Scientist: A methionine sits beside two leucines on a helix of this Vibrionaceae acetyltransferase, and a nanobody is modelled against that patch. Both chains are numbered sequentially, with no antibody scheme.

Target: MNFTITTSNLILRDFTPSDVKHYVYQCQDPKYQRYYNEEDCSIEKSTLLANMFIEQALESPRTQYHLAIQCKFSGHYLGLAALRLEPKNQASIGCGLARNRQGKGVAEEAMLALVNYGFNQLDVKRVYAETLSSNKAAIRLCKRVGMSIDCERTNDRFFKDKWWTTTVLHMTR

Starting nanobody: DVQLQASGGGSVQAGGSLRLSCVASQNLTRFILVGWYRQVPGSQRERVALIRLSTITYAGSVEGRFTISRDNAKNSIYLQMNNLKPEDSAVYYCRAEAERSYWGQGTQVTVSS

Predicted complex (target, then binder):
Amino acid sequence: MNFTITTSNLILRDFTPSDVKHYVYQCQDPKYQRYYNEEDCSIEKSTLLANMFIEQALESPRTQYHLAIQCKFSGHYLGLAALRLEPKNQASIGCGLARNRQGKGVAEEAMLALVNYGFNQLDVKRVYAETLSSNKAAIRLCKRVGMSIDCERTNDRFFKDKWWTTTVLHMTR
Amino acid sequence: DVQLQASGGGSVQAGGSLRLSCVASQNLTRFILVGWYRQVPGSQRERVALIRLSTITYAGSVEGRFTISRDNAKNSIYLQMNNLKPEDSAVYYCRAEAERSYWGQGTQVTVSS
């Protein structure tokens, strides 16, 4: 039995072996890699991550929701939506879209569905997202989902020969 | 955010033992890799011991003397270091890897001859 969340235009579902190649291709996209260390985008690592997403879906109790975003109508893989449970009734969330599958509103619809699932079904009290402060599109996306800026961590990470600041956005219920 | 807190370092005579601990703020099942690295001043951080999914690997210089393990219930990664040598003196860092690498703050190990 596969876990699913169905929305107006999307099905969020467990990763399957056929999704591995799509996730690897997504991680190879230069637009995706703009905000990541090059080592974190390798074929080997993205393959290991995708296989781990499949294994995490079988854990009981489940704490890691790395879900494939599927177009309800075409069946195409559109990306990854993630919710990861943490102590103190909080969860981190994330989203990444497949190359050439960046239709308007896909990430927003997926993130909102997963946030609501966390609050309503998983007893989550706080969800948060982290992104580089220079990634203004991701910050706007989080705000459209209903999040507000919680804090910034100045000079948080070093890669691509520079220091990056991290913005943390959150919402509570 | 993933936070890793390393502890258990200290000073010991050559031939002695120490056990390092690293507590993660999240479930270890999130990570494709957990492990230990070490660094002496002026050198690159080097691999000591890794658990990548189910596979364990060691640096040749520590094999047979060091044992890495983990306890998923306690979100903890351990390094048992036996028969310590002065060349094992370093700051030891734990690492956990998922979409990116997360590093602990380090714990100093000093082995006197």

What kind of evidence do we have?

Colleague: Structures and binding changes alike are computed, not measured, and reflect how a model judges each variant's interface.

Scientist: The first trial makes I32S and R52L in the binder. I32, in CDR1, rests on target K45, L48, L49 and M52, while R52, in CDR2, grazes L48. What happens?

Colleague: The modelled interface deteriorates sharply, and no reliable pose emerges. Serine probably covers that greasy patch poorly, though either substitution could be responsible.

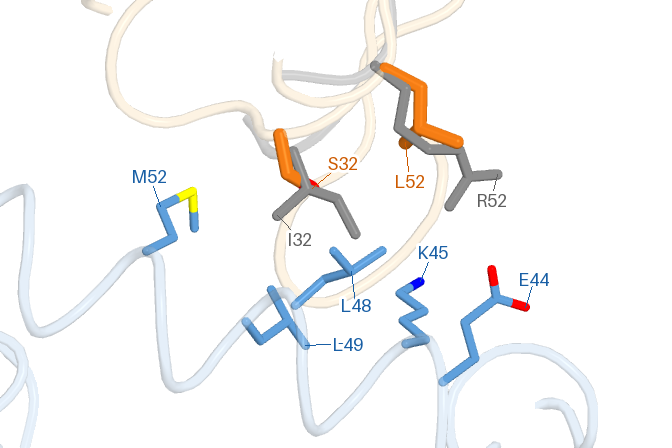
I32S and R52L laid onto the earlier pose near target L48, L49 and M52, with old side chains gray, new ones orange and target residues blue. These views use one predicted model apiece and draw its polar contacts as dashes; the text counts only contacts that most of the models share.

Scientist: What about I32W on that patch, with S101L in CDR3, where the serine just brushes target D40?

Colleague: Predicted affinity is far lower, again without a trustworthy pose. Tryptophan may be too bulky, and leucine offers an aspartate no hydrogen bond.

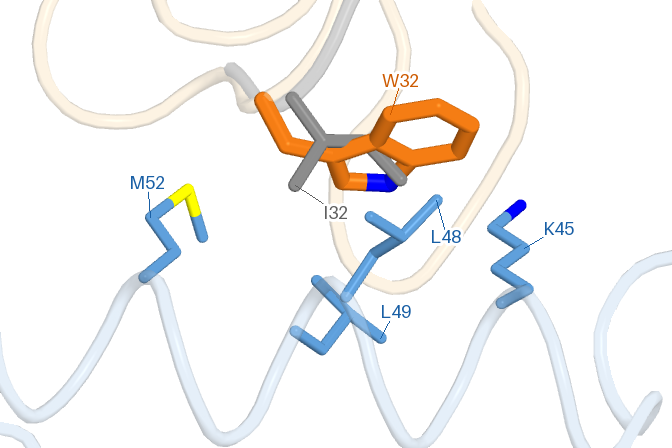
I32W with target K45, L48, L49 and M52.

Scientist: Next come I32V, on the same patch, and R100D. Binder R100, in CDR3, lies against the similarly charged target R157.

Colleague: This is expected to be a much stronger binder, and it becomes the working design. V32 keeps L48, L49 and M52 but releases K45. D100 forms a salt bridge with R157 and packs on target Y36, though it sits near the acidic D40. Binder R95 and E99 gain salt bridges to target E39 and R84, and binder L53 reaches M52. The loops may settle better, but neither substitution earns the credit alone.

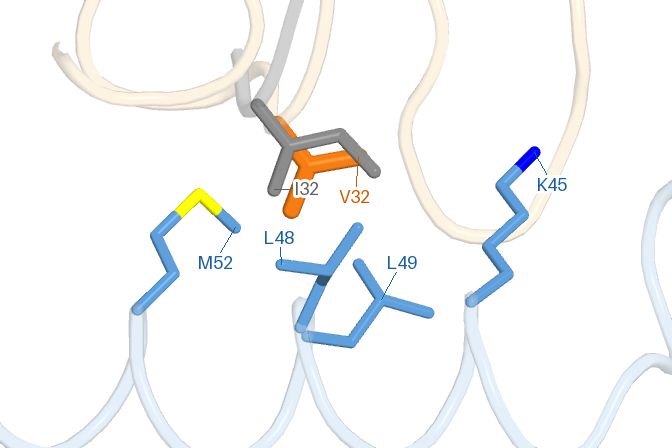
I32V with target K45, L48, L49 and M52.

Scientist: Now T29V and D100Y. In CDR1, T29 leans on target E59 and bonds to Q56 through a backbone contact. D100 has its salt bridge to R157.

Colleague: Predicted affinity is essentially unchanged, so the working design stays. V29 keeps the Q56 bond and packs on target Q64. Y100 still lies against Y36 and R157, suggesting that packing can suffice without the salt bridge.

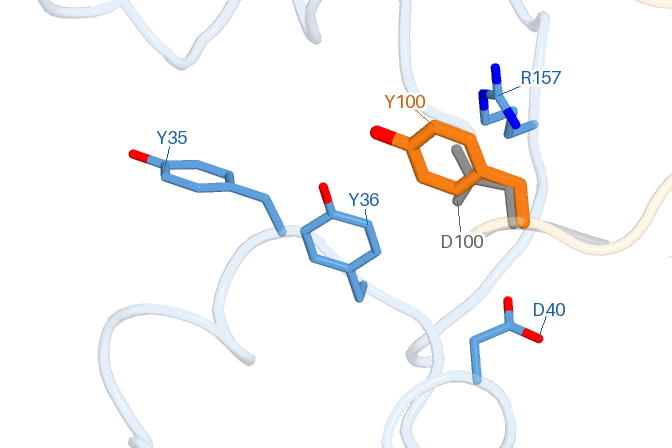
D100Y with target Y35, Y36, D40 and R157.

Scientist: And R30K with D100Q? R30, in CDR1, packs against target R84 despite their shared charge, and D100 is still paired with R157.

Colleague: The pair is predicted to diminish binding. Q100 keeps its packing and hydrogen-bonds to R157, but K30 leaves R84, and binder Q26 and T29 stop packing on target E86 and E59. Arginine's flat tip can stack on another arginine, which may be what lysine lacks.

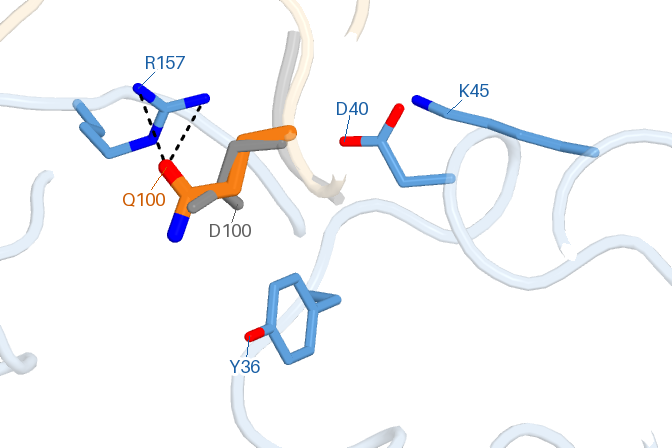
D100Q with target Y36, D40, K45 and R157.

Scientist: Then E99I and S101H, both in CDR3. E99 has the salt bridge to target R84, and S101 hydrogen-bonds with target D40, K45 and R157.

Colleague: The modelled interface improves, and both are carried forward. I99 packs on target Y36. H101 keeps bonds to D40 and R157 while resting on N37, E39 and D40. Binder R30 also gains target Q64 and a salt bridge to E86. The added packing plausibly outweighs the lost charge pair.

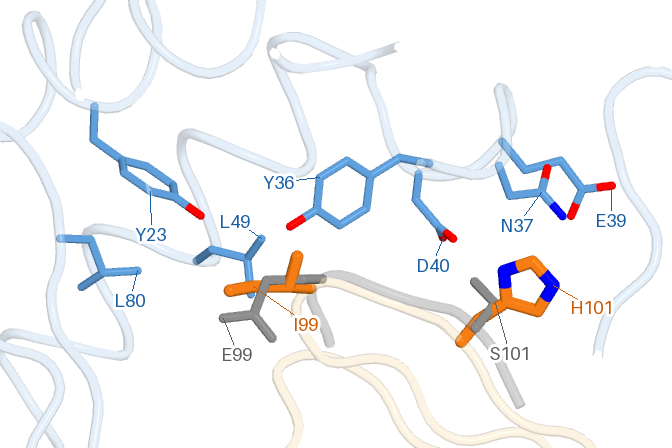
E99I and S101H with target Y36, N37, E39 and D40.

Scientist: What about R30S and F31M in CDR1? R30 now engages target Q64, R84 and E86, whereas F31 only skims M52.

Colleague: The calculation strongly disfavors them. M31 is just as peripheral, but S30 loses the packing and salt bridge, and binder D1 loses its bond to target Y128. Serine seems too short to stand in for arginine.

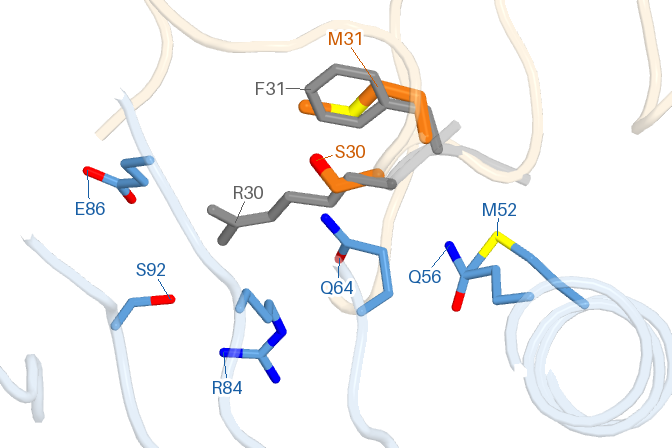
R30S and F31M with target M52, Q64, R84 and E86.

Scientist: Next, N27D and V32S. N27, in CDR1, hydrogen-bonds to target T63, and V32 covers the leucines and methionine.

Colleague: A far weaker binder is expected, and its pose changes. D27 has no lasting contact, while S32 bonds to target D40 instead. Losing a nonpolar anchor may release CDR1, although the new negative charge could contribute.

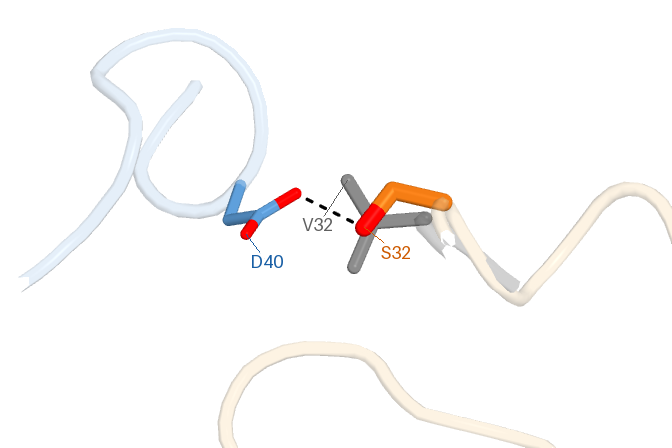
V32S near target D40, with the old binder laid onto the new pose.

Scientist: How do A98G and H101S fare? A98, in CDR3, makes a backbone hydrogen bond with target K45, and H101 lies across N37, E39 and D40.

Colleague: Predicted affinity drops steeply. G98 loses its bond, and S101 bonds to D40 and K45 without the ring's packing. Glycine may also make the loop too flexible.

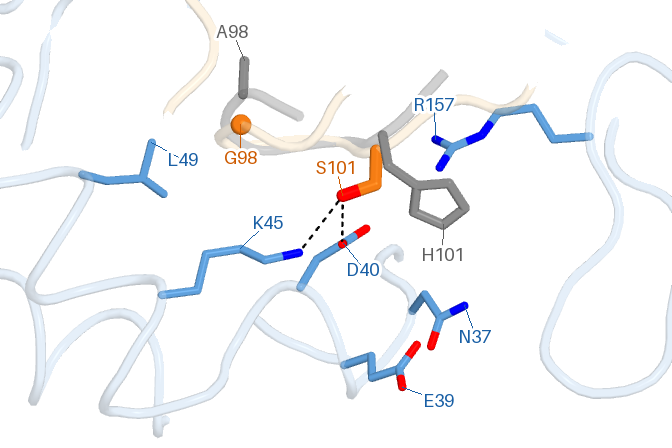
H101S and A98G with target N37, E39, D40 and K45.

Scientist: Take R30L with I99D. The arginine holds target Q64, R84 and E86, and the isoleucine rests on Y36.

Colleague: They are predicted to diminish binding severely, leaving no dependable pose. Leucine cannot form the salt bridge, and aspartate may suit the aromatic neighbor poorly. Charge alone is an incomplete explanation, since glutamate at 99 is compatible with docking.

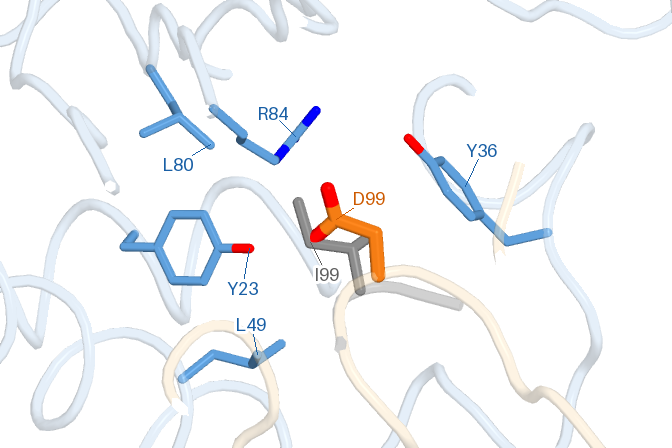
I99D laid onto the earlier pose near target Y23, Y36, L49 and R84.

Scientist: And L53A with I99F? L53, in CDR2, packs on target L48 and M52, and I99 on Y36.

Colleague: The modelled interface deteriorates greatly. A53 loses contact, and F99 trades Y36 for target F53, H66, L80 and R84. Binder T29 and R30 both lose some packing, so the larger ring may be displacing CDR1.

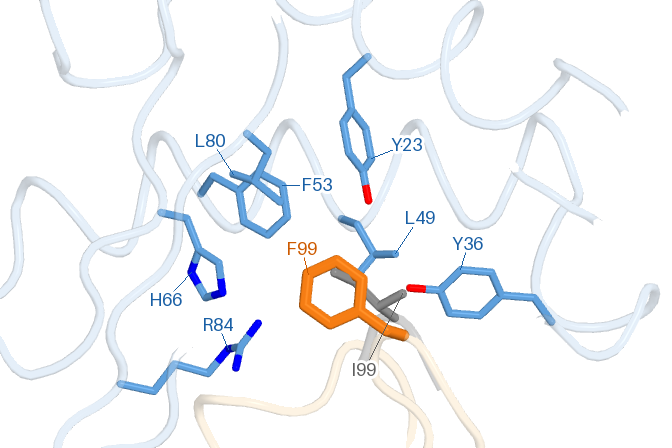
I99F with target Y36, F53, H66, L80 and R84.

Scientist: Now R30K is paired with R52Y. R30 has its contacts with target Q64, R84 and E86, and R52 is at the edge of L48.

Colleague: This is heavily disfavored by the calculation, with no convincing pose. Keeping a positive charge at 30 seems insufficient, though the tyrosine's share is unknown.

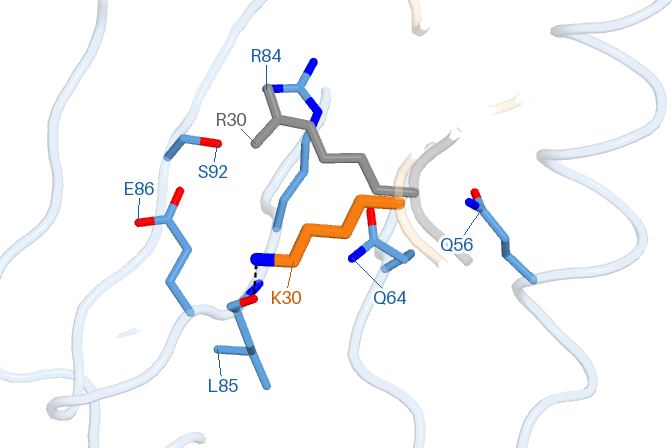
R30K with target Q64, R84 and E86.

Scientist: What if V32I and H101S restore two starting residues? V32 sits on target L48, L49 and M52, and H101 on N37, E39 and D40.

Colleague: Expect a much weaker binder. I32 keeps the patch and regains K45, while S101 retains only a hydrogen bond to D40. Both trials removing the histidine fare badly, which points to its packing without isolating it.

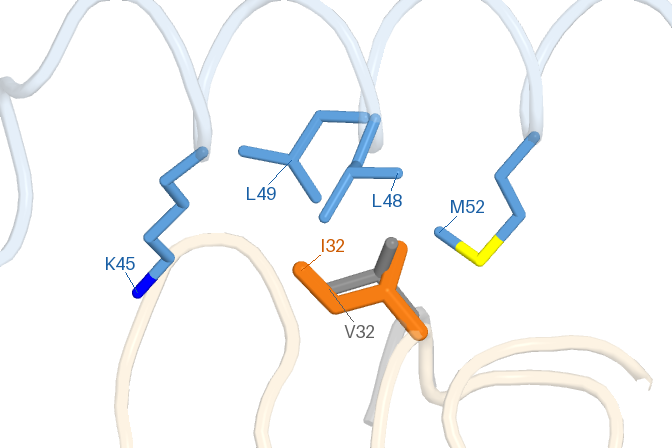
V32I with target K45, L48, L49 and M52.

Scientist: Next are R52V and E97S. R52 hardly reaches target L48. E97, in CDR3, packs on K45 and forms a salt bridge with it, close to D40.

Colleague: Predicted affinity falls a long way, and the pose is unresolved. Losing the salt bridge is a plausible cause. Yet every variant replacing R52 lacks a reliable pose, which its slight contact doesn't explain.

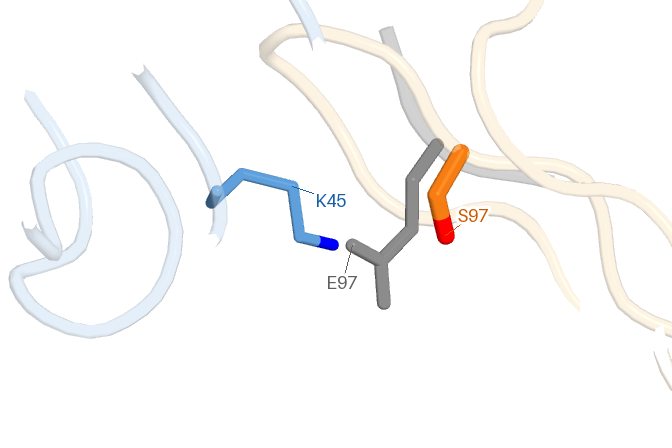
E97S with target K45.

Scientist: Consider R30Y with I99F, replacing the residue on target Q64, R84 and E86 and the one on Y36.

Colleague: The calculation disfavors this by a wide margin. The binder adopts another pose, with Y30 on target L48 and M52 and F99 on L49. The two rings may not fit the earlier arrangement.

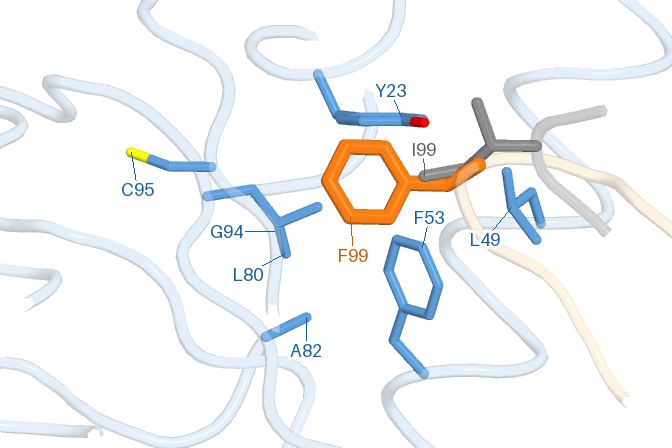
I99F with target Y23, L49, F53 and L80.

Scientist: What about V34M and D100R? V34, in CDR1, has no steady target contact. D100 packs on target Y36 and R157, near the acidic D40.

Colleague: They are predicted to boost binding, and both join the working design. R100 keeps that packing and adds a hydrogen bond to the backbone of target Y35. That bond, and removing an acid near D40, may offset repulsion from R157. M34 makes no steady contact either, so any effect from it is presumably indirect.

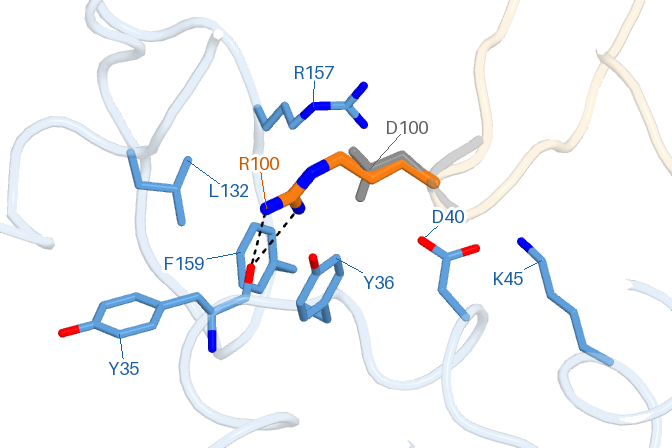
D100R with target Y35, Y36, D40 and R157.

Scientist: Then T29N and L53G. T29 bonds to target Q56 and E59, and L53 rests on L48 and M52.

Colleague: The modelled interface holds about level, and neither is kept. N29 preserves both bonds and adds one to target T63, which binder N27 loses. G53 loses contact, so the leucine appears dispensable, unless the asparagine compensates.

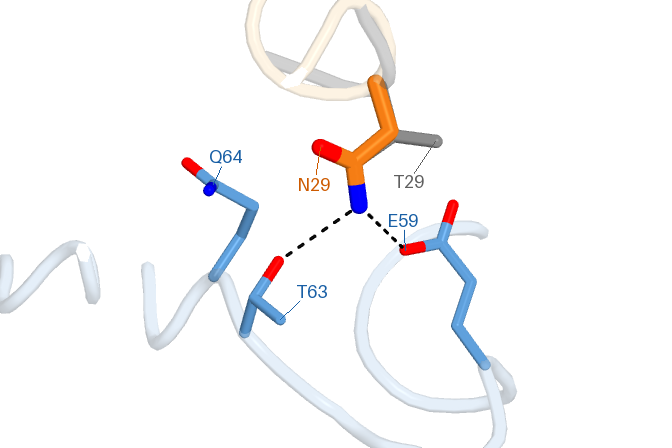
T29N with target E59, T63 and Q64.

Scientist: And R95E with E97D in CDR3? R95 forms a salt bridge with target E39, and E97 one with K45.

Colleague: Predicted affinity is much lower. D97 keeps its salt bridge, but E95 loses contact, and binder H101 slips off target N37. Reversing the charge facing E39 is the likelier cause.

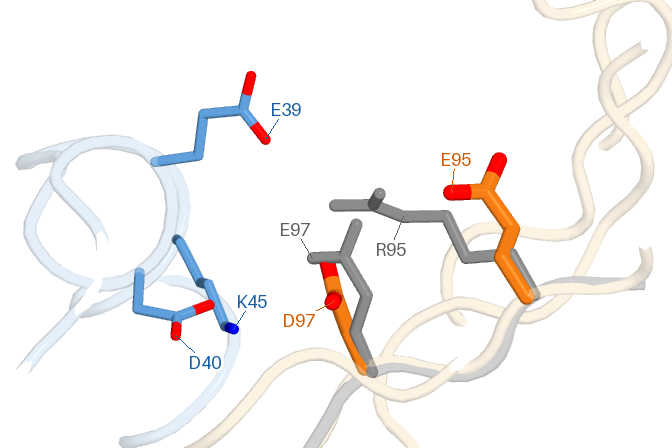
E97D and R95E with target E39, D40 and K45.

Scientist: Which design is best overall?

Colleague: The one carrying I32V, V34M, E99I and S101H, with arginine back at 100. It is expected to bind far more strongly than the start, and its interface is confidently modelled.

Final nanobody: DVQLQASGGGSVQAGGSLRLSCVASQNLTRFVLMGWYRQVPGSQRERVALIRLSTITYAGSVEGRFTISRDNAKNSIYLQMNNLKPEDSAVYYCRAEAIRHYWGQGTQVTVSS

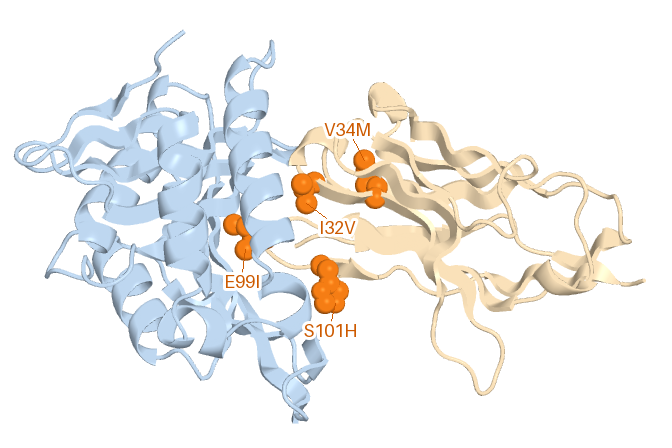
The final complex, target pale blue and binder pale orange, with side chains that differ from the start as orange spheres.

Scientist: So what does this target want from a binder?

Colleague: The predictions favor compact nonpolar side chains: valine at binder position 32 against target L48, L49 and M52, and isoleucine at 99, which ends up against Y36, L49 and F53. Around them, they favor arginine at 30 for target R84 and E86, arginine at 95 for E39, an acid at 97 for K45, and histidine at 101 over N37, E39 and D40. Position 100 needs packing on Y36 and R157 more than a particular charge, and 29 is fairly tolerant.

They disfavor variants with serine or tryptophan at 32, phenylalanine or aspartate at 99, glycine at 98, an acid at 95, or the tested replacements of R30, R52 and H101. Because substitutions come in pairs, each preference is an inference.